Target sequence, an endolysin: MIKRTAKYVCAVTAVVGLVIATHGNEIRTSEKGLLLIGNAEGCMQKPYQCPADVLTVGIGTTDAVERINRNKIYTLQEVAELYTKGIKQAEKCVNTYANGQAMPQGGFDALTSITFNVGCGRLKNSILFKMARKGYSKGMCGQFERWIYADGKPLKGLIERRQKETALCLGS

Starting antibody Fv: VH: EVQLVESGGGLVQPGGSLRLSCAASGFTSIFYADHWVRQAPGKGLEWVASIFVIPGITSYADSVKGRFTISADTSKNTAYLQMNSLRAEDTAVYYCARMIPYLGNQRRKEYWGQGTLVTVSS VL: DIQMTQSPSSLSASVGDRVTITCRASQSISNRFAWYQQKPGKAPKLLIYSASSLQSGVPSRFSGSRSGTDFTLTISSLQPEDFATYYCQQDNIFSLTFGQGTKVEIK

This is the structural model for those sequences.
Amino acid sequence: MIKRTAKYVCAVTAVVGLVIATHGNEIRTSEKGLLLIGNAEGCMQKPYQCPADVLTVGIGTTDAVERINRNKIYTLQEVAELYTKGIKQAEKCVNTYANGQAMPQGGFDALTSITFNVGCGRLKNSILFKMARKGYSKGMCGQFERWIYADGKPLKGLIERRQKETALCLGS
Amino acid sequence: EVQLVESGGGLVQPGGSLRLSCAASGFTSIFYADHWVRQAPGKGLEWVASIFVIPGITSYADSVKGRFTISADTSKNTAYLQMNSLRAEDTAVYYCARMIPYLGNQRRKEYWGQGTLVTVSS
Amino acid sequence: DIQMTQSPSSLSASVGDRVTITCRASQSISNRFAWYQQKPGKAPKLLIYSASSLQSGVPSRFSGSRSGTDFTLTISSLQPEDFATYYCQQDNIFSLTFGQGTKVEIK
């Protein structure tokens, strides 16, 4: 079981502020998108094992982004750098496989959020991405709700996140 | 609409201090940077200091480091420039500017005040 | 600090002339670059952001371009209201660096 102490919990808004201040013109994801992802992932300055038993730090950062030093307490700026890398990877995936350049901002943010969570490999042949390649439609926003399972079981946290992503996609 | 109003300028002797204020109204975003930019009489624009309000990152031009401090009070939607150890070369009109970073395809939004005059003279 | 070297320091031109102002950054700044217009007694006004994007409400006779670290502002047909000083600026939301300015005088 993974335990988090209040001592190493970081403010998502502070990390988002650092990302915007230091890398804002390098990414497209909006502040709403960055806050949605950050609030869904939470923020820890000390590495922990997530429910899927994956070593995680900052805002949802795993070894897929950068090697994590298990014994290190990360600064807020280091968390912001890792978050920026993860966002850029998700944005690259959305641009490459989901027609991100043609997406309105809300659609782009939602696609980036689900990609950050689920990973590019699982999404690039999804119905969601196939519909997105044809252009933005409100119909494609209905596909987020399909992505609620971990180990074959629906998770309440994923259901809630998909609903927020759907709302952001539809508000495009 | 966002409006910025500078205040606190005036005449001060060398070595003295002043605090400038930049009061903003009509603003709703929490992610922005406030900048102070000055212009000496007959001269060009010179950046002085910046604060990105959340999480409170500051930076300063080399000409003012150690003498000037930028700060913000978000409850009053106001930025401040504390100017200590003033010199004659600090004489200028001081502008505040607020710049809202926009990500993706959106146009840049920025706002400027009309300036406040600081004169450093015996 | 990044230095922004602007040229020329002043110029005189007639209404209808094509005017070109250049600015060189001391190191690569990509498209983090803006052009400003300032008239006497007024705050600076943003004309061009991201090197080439025209700000809302700015006439289409103004344009910006980039070649490496060299940036250019062009006024295709100078108008009487374009008498002003023009500044290039590093477009970094966290900190700003201005060129020294170009005063444009109408003959």
């Amino acid at each position: 079981m993974i335990k988090r102490t209040a001592k190493y919990v970081c403010a998502v808004t502070a990390v988002v502020g650092l990302v915007i201040a230091t890398h804002g013109n390098e990414i497209r994801t909006s502040e709403k998108g960055l806050l949605l992802i950050g609030n869904a992932e939470g923020c820890m300055q000390k590495p922990y094992q997530c429910p899927a038993d994956v070593l995680t730090v900052g805002i949802g950062t795993t070894d897929a982004v950068e090697r994590i030093n298990r014994n290190k307490i990360y600064t807020l700026q280091e968390v912001a750098e890792l978050y920026t890398k993860g966002i850029k990877q998700a944005e690259k995936c959305v641009n490459t496989y989901a027609n991100g350049q043609a997406m309105p901002q809300g659609g782009f943010d939602a696609l980036t959020s689900i990609t950050f969570n689920v990973g590019c490999g699982r999404l690039k042949n999804s119905i969601l991405f196939k519909m997105a390649r044809k252009g933005y439609s409100k119909g494609m926003c209905g596909q987020f709700e399909r992505w609620i399972y971990a180990d074959g079981k629906p998770l309440k946290g994923l259901i809630e996140r998909r609903q927020k992503e759907t709302a952001l996609c539809l508000g495009s | 609409e966002v409006q910025l109003v500078e205040s606190g300028g005036g005449l001060v002797q060398p070595g003295g201090s002043l605090r400038l204020s930049c009061a903003a109204s009509g603003f709703t975003s929490i992610f922005y940077a406030d900048h102070w930019v000055r212009q000496a009489p007959g001269k060009g624009l010179e950046w002085v200091a910046s604060i990105f309000v959340i999480p409170g990152i500051t930076s300063y031009a080399d000409s003012v480091k150690g003498r000037f401090t930028i700060s913000a009070d978000t409850s009053k939607n106001t930025a401040y420039l504390q100017m200590n150890s003033l010199r004659a070369e600090d004489t200028a009109v001081y502008y505040c500017a607020r710049m809202i970073p926009y990500l993706g395809n959106q146009r840049r939004k920025e706002y400027w005040g009309q300036g406040t005059l600081v004169t450093v003279s015996s | 600090d990044i230095q922004m070297t602007q040229s020329p320091s002043s110029l005189s031109a007639s209404v209808g002339d094509r005017v070109t102002i250049t600015c060189r950054a001391s190191q690569s700044i990509s498209n983090r670059f803006a052009w400003y217009q300032q008239k006497p007694g007024k705050a600076p006004k943003l004309l061009i952001y991201s090197a080439s994007s025209l700000q809302s409400g700015v006439p289409s006779r103004f344009s910006g371009s980039r070649s490496g670290t060299d940036f250019t502002l062009t006024i295709s047909s100078l108008q009487p209201e374009d008498f002003a000083t023009y500044y290039c600026q590093q477009d970094n939301i966290f900190s700003l660096t201005f060129g020294q300015g170009t005063k444009v005088e109408i003959k």

The site was a largely helical stretch of the target from Thr13 to Leu35, with a loop at Ile27 to Ser30. The heavy chain (HC) made most of the starting contacts, while the light chain (LC) reached target Asn25. Numbering is sequential along each chain, and residues without an HC or LC label belong to the target. All structures and binding changes described here were predicted by computer, and none was measured.

The first variant combined HC Ser29Gly + HC Leu103Lys + LC Arg32Ile. The serine had grazed Glu31, the leucine had packed against Gly24, Ile27 and Ser30, and the arginine had rested on Asn25. Predicted affinity fell sharply. The antibody shifted, HC Gly29 made no lasting contact, and HC Lys103 and LC Ile32 only brushed Arg28 and Asn25, respectively. Lost packing and a positive charge near Arg28 may both have contributed.

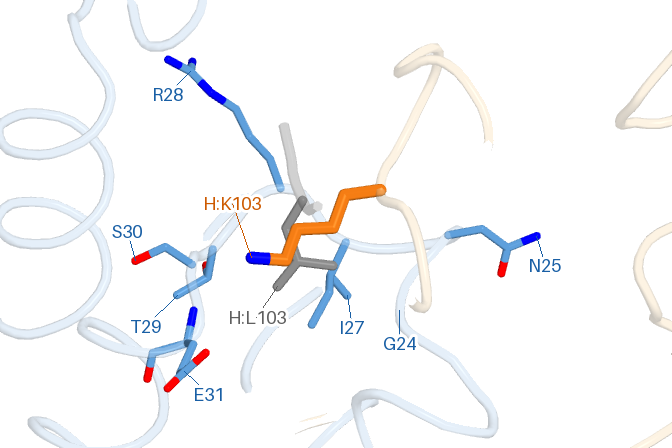
HC Leu103Lys near target Gly24, Ile27, Arg28 and Ser30, with the old side chain gray, the new one orange and target residues blue. Here and below, any dashes link polar atoms that lie close in one sampled model; a bond that most other predictions lack is treated as absent in the text.

HC Leu103Tyr changed that same leucine alone. This variant was predicted to bind more weakly. The tyrosine touched Ser30 and hydrogen-bonded to Glu31 but left Gly24 and Ile27, suggesting that a new polar bond did not repay the loss of leucine's fit.

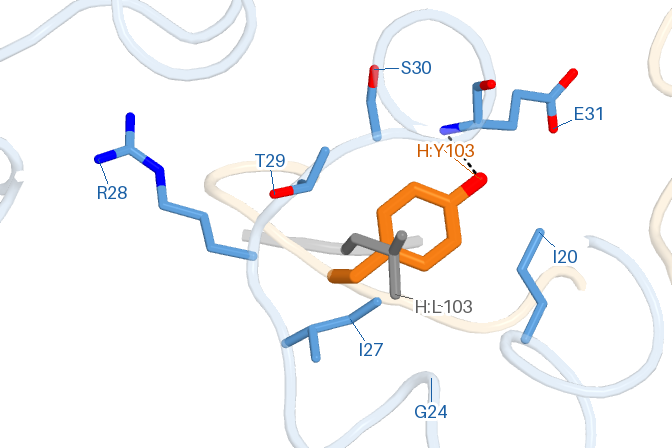
HC Leu103Tyr beside target Gly24, Ile27, Ser30 and Glu31.

HC Pro101Ala replaced a proline in CDR-H3 that lay against Ile20. The predicted effect was positive, and the variant became the working design. Alanine kept that contact, while HC Asn105 reached Arg28 and LC Arg32 hydrogen-bonded to the backbone of Ala21. Removing the rigid ring may have let the loop settle while retaining a small nonpolar contact.

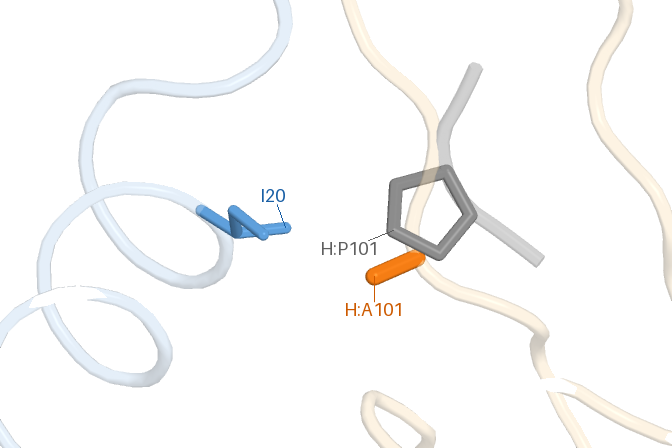
HC Pro101Ala against target Ile20.

Next came HC Ile30Glu + Leu103Asn + Gly104Ala. The isoleucine had skimmed Glu31, the leucine held its usual patch, and the glycine had formed backbone-to-backbone hydrogen bonds with Gly24 and Ile27. The combination was predicted to be very damaging. HC Glu30 lost touch with the target, HC Asn103 moved to Arg28, and HC Ala104 kept only the Ile27 bond. Repulsion from Glu31 and the loss of leucine packing were both plausible causes.

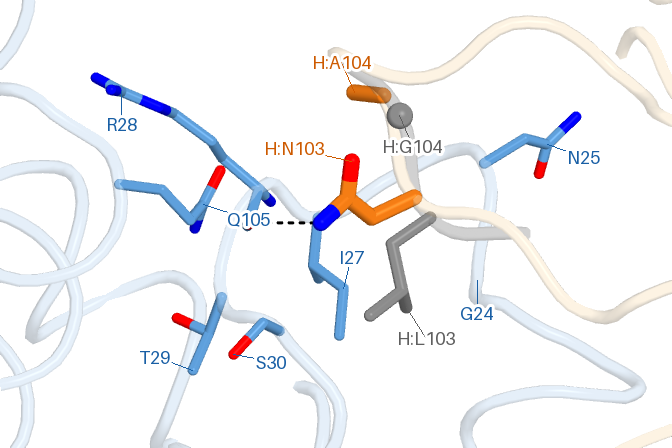
HC Leu103Asn + Gly104Ala along target Gly24, Ile27, Arg28 and Ser30.

In HC Phe31Ser + HC Gly104Gln + LC Ser95Thr, the outgoing phenylalanine had covered Val16, Gly17, Ile20, Glu31 and Leu35. The glycine had supplied its two backbone bonds, and the LC serine had no stable contact. Predicted affinity rose, and all three replacements entered the working design.

HC Ser31 hydrogen-bonded to the backbone of Gly17 and packed on Gly17 and Ile20, while neighboring HC Ile30 settled onto Thr13, Val16 and Glu31, perhaps using the vacated space. HC Gln104 preserved both backbone bonds and added packing on Asn25 and Ile27. LC Thr95 stayed off the target, and some contacts with Leu18, Thr22 and Asn25 disappeared elsewhere. No single replacement could be credited.

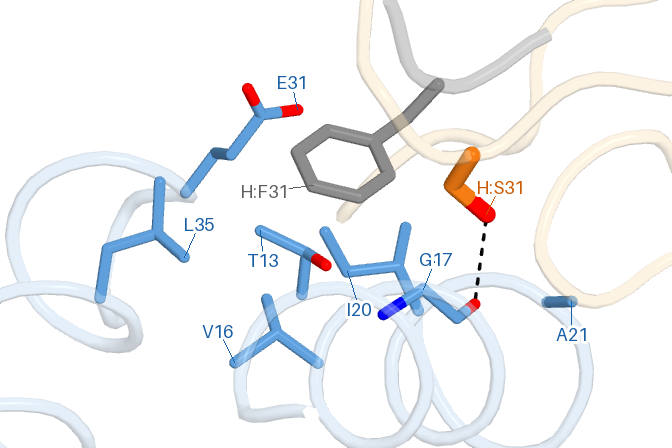
HC Phe31Ser over target Val16, Gly17, Ile20, Glu31 and Leu35.

HC Ser31Gly then removed the side chain that met Gly17 and Ile20. It scored far below the working design. The glycine made only faint contact with Gly17, so serine's hydrogen bond and close packing probably mattered more than its small size alone.

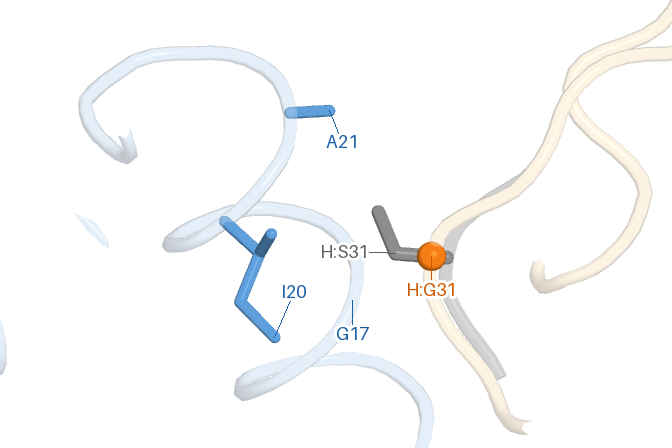
HC Ser31Gly facing target Gly17, Ile20 and Ala21.

HC Ser29Asp altered a residue in light contact with Glu31. The predicted effect was strongly negative, and the complex could not be modelled with confidence. Placing one carboxylate near another likely caused repulsion.

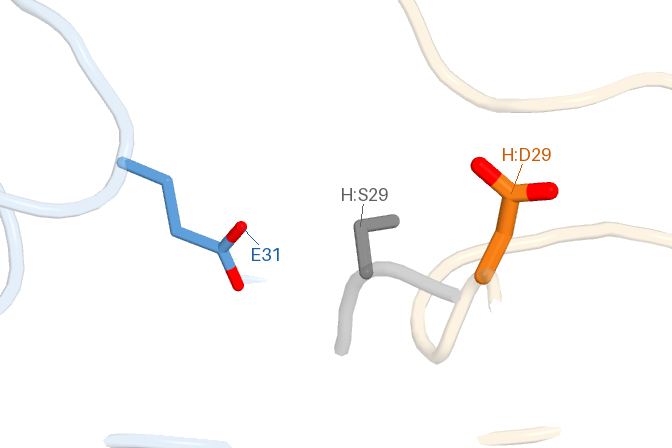
HC Ser29Asp near target Glu31.

In CDR-H2, HC Pro55Ala replaced a proline that by then touched Ala14 and Leu76. This variant was predicted to bind more tightly and was carried forward. Alanine packed on Leu18, and HC Ile54 gained contact with Thr13. A compact nonpolar side chain may have seated the loop better against the helix.

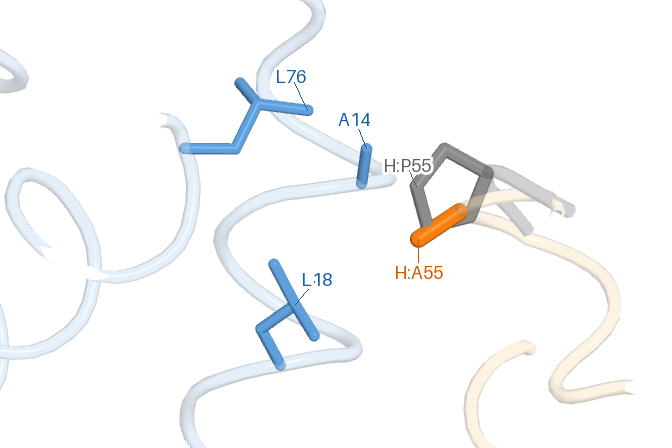
HC Pro55Ala among target Ala14, Leu18 and Leu76.

HC Asn105Tyr + LC Ile93Pro + LC Phe94Trp involved both chains. The asparagine no longer had a steady partner, the isoleucine lay on Ala21, and the phenylalanine on Leu18 and Thr22. Predicted affinity dropped steeply. Both LC positions kept their partners, HC Tyr105 reached Arg28, and LC Arg32 bonded to the backbone of Thr22, so the contacts did not explain the loss.

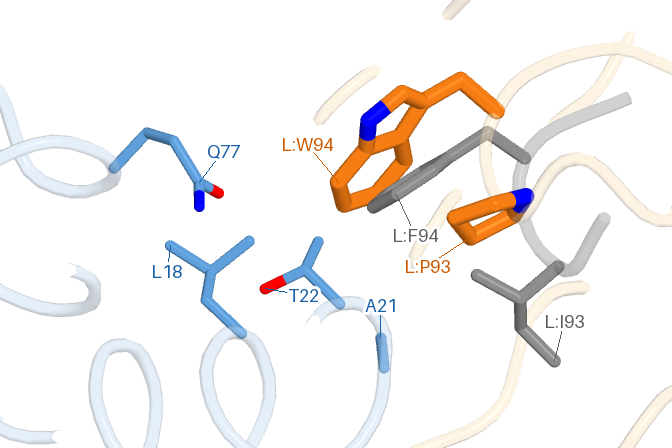
LC Ile93Pro + Phe94Trp by target Leu18, Ala21 and Thr22.

Another variant carried HC Ser29Asp + Gln104Arg + Asn105Gly. The serine now hydrogen-bonded to Glu31, the glutamine held the Gly24 and Ile27 backbones and touched Asn25, and the asparagine was free. The set scored far below the working design. HC Asp29 made no steady contact, HC Arg104 lost the Ile27 bond, and HC Ile30 lost its Thr13 packing and a backbone bond to Glu31. Given its earlier result alone, the aspartate may have been enough to explain this.

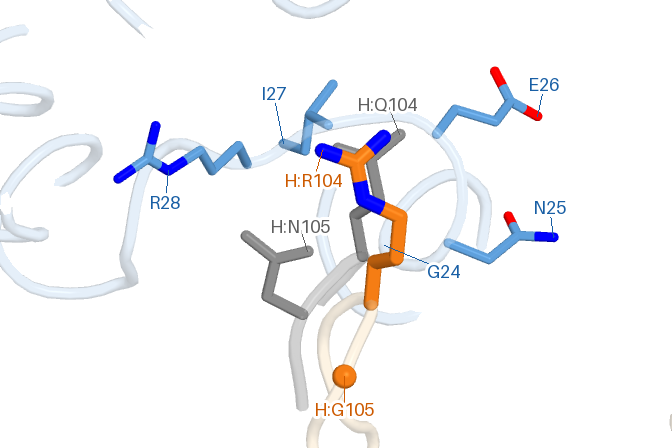
HC Gln104Arg + Asn105Gly alongside target Gly24, Asn25, Ile27 and Arg28.

HC Thr28Met + Ile57Val + Leu103Phe replaced two marginal residues, near Glu31 and Leu18 respectively, and the leucine now packing on Ile20, Ile27 and Ser30. Binding was predicted to be much weaker. HC Met28 lost contact, HC Val57 stayed marginal, and HC Ile30 lost its bond to Glu31. HC Phe103 spread across Ile20, Gly24, Ser30, Glu31 and Leu34 but, like tyrosine, missed Ile27. An aromatic ring may be the wrong shape here, though this variant did not isolate it.

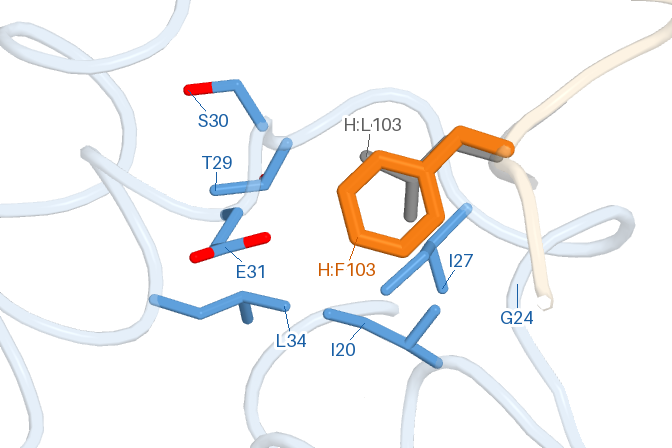
HC Leu103Phe amid target Ile20, Ile27, Ser30, Glu31 and Leu34.

HC Ala101Leu + Leu103Ala + Gln104Arg reworked the CDR-H3 residues that together gripped Ile20, Ala21, Gly24, Asn25, Ile27 and Ser30. This was predicted to be severely damaging, and no reliable binding arrangement emerged. Adding bulk at HC 101 while removing it at HC 103 may have spoiled the loop's fit.

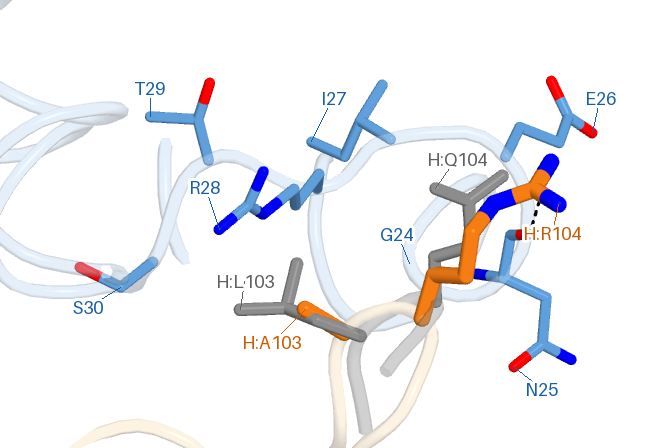
HC Leu103Ala + Gln104Arg next to target Gly24, Asn25, Ile27 and Ser30.

HC Phe52Ser removed a ring that lay across Gly17, Leu18 and Ala21. Predicted affinity fell a long way, leaving the antibody's placement uncertain. Glycine and alanine leave a shallow patch on a helix, which a broad ring probably covers far better than serine can.

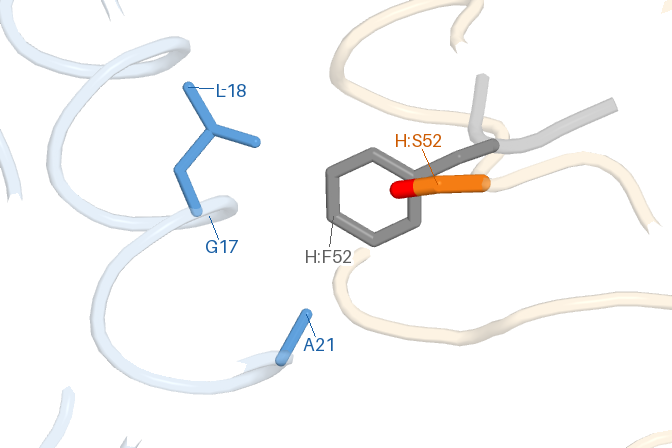
HC Phe52Ser above target Gly17, Leu18 and Ala21.

HC Ile57Asp + HC Tyr102Ser + LC Arg32Lys changed three lightly engaged residues: the isoleucine near Leu18, the tyrosine near Ile20, Gly24 and Asn25, and the arginine near Ala21. The variant scored below the working design. All three positions remained peripheral and LC Phe94 gained contact with Ala21, leaving no clear explanation.

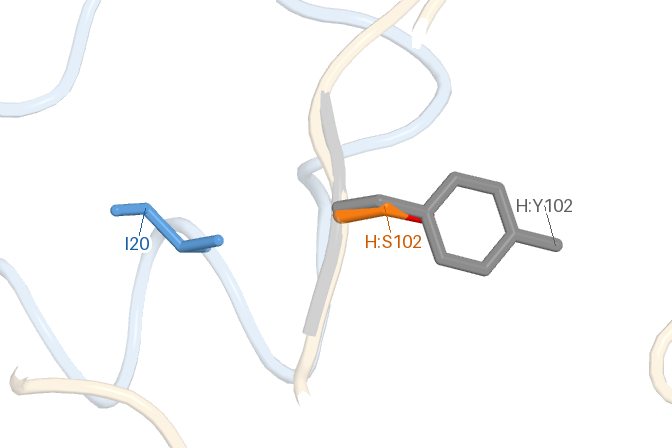
HC Tyr102Ser near target Ile20.

HC Ala55Ser added a hydroxyl to the side chain resting on Leu18. The predicted effect was strongly negative, with no dependable model of the complex. Burying a polar group against leucine may have cost it its bonds to water without offering a substitute.

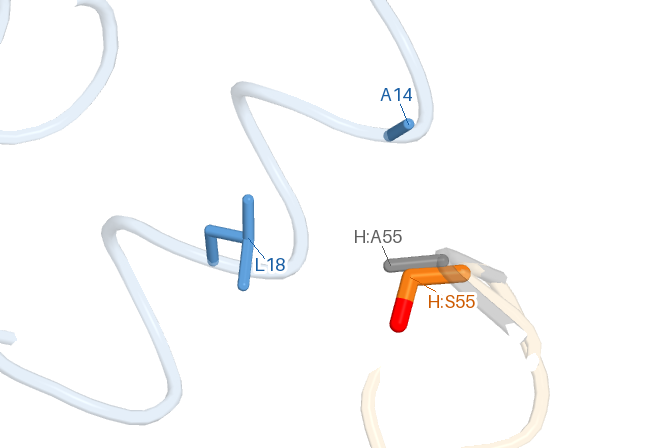
HC Ala55Ser beside target Ala14 and Leu18.

HC Ala101Leu, on its own, enlarged the residue touching Ile20 and Ala21. It was predicted to bind far more weakly. Leucine kept both partners and HC Ser31 gained a bond to Glu31, but HC Ile30 lost its hold on Thr13, Val16 and Glu31. The extra bulk may have displaced CDR-H1.

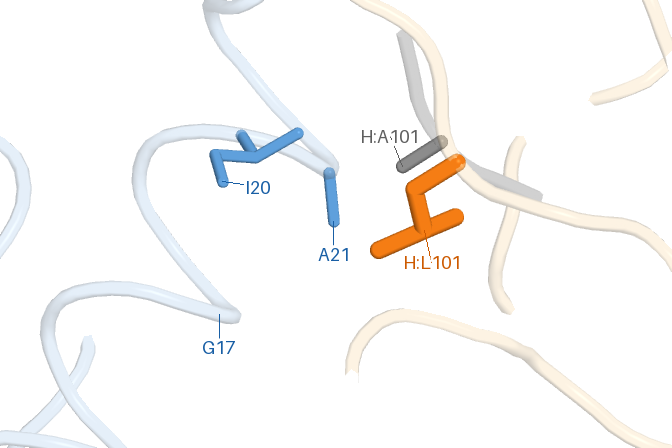
HC Ala101Leu against target Gly17, Ile20 and Ala21.

The best design carried HC Phe31Ser + Pro55Ala + Pro101Ala + Gly104Gln together with LC Ser95Thr. Its interface was modelled with confidence, and it was predicted to bind much more tightly than the starting antibody.

Its sequence: VH: EVQLVESGGGLVQPGGSLRLSCAASGFTSISYADHWVRQAPGKGLEWVASIFVIAGITSYADSVKGRFTISADTSKNTAYLQMNSLRAEDTAVYYCARMIAYLQNQRRKEYWGQGTLVTVSS VL: DIQMTQSPSSLSASVGDRVTITCRASQSISNRFAWYQQKPGKAPKLLIYSASSLQSGVPSRFSGSRSGTDFTLTISSLQPEDFATYYCQQDNIFTLTFGQGTKVEIK

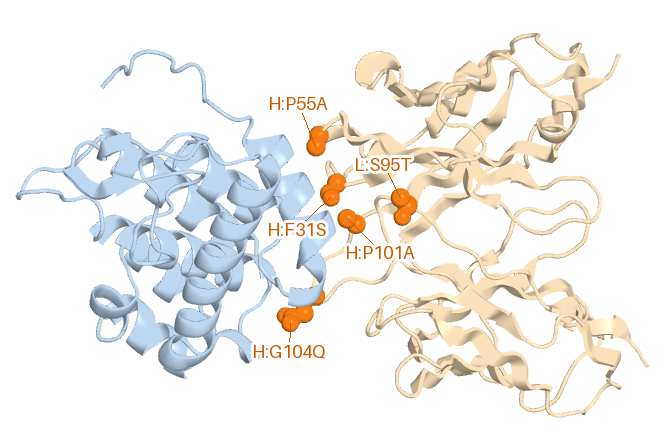
The whole final complex, with the target pale blue, the antibody pale orange and side chains that differ from the start as orange spheres.

For this target, the predictions favor close nonpolar packing along the helix from Thr13 to Thr22: an aromatic ring at HC 52, and small alanines at HC 55 and HC 101. HC Ile30, HC Ile54, LC Ile93 and LC Phe94 completed that surface, though none was tested alone. Leucine was preferred at HC 103, reaching Ile20, Ile27 and Ser30. The modelled polar anchors were HC Ser31 to the Gly17 backbone, HC Ser29 and the HC Ile30 backbone to Glu31, and the HC Gln104 backbone to Gly24 and Ile27.

The predictions argue against acidic residues near Glu31, a polar group at HC 55, extra bulk at HC 101, and stripping the side chains from HC 31 or HC 52. They also discourage trading HC Leu103 for a larger ring, even one that touches more of the target.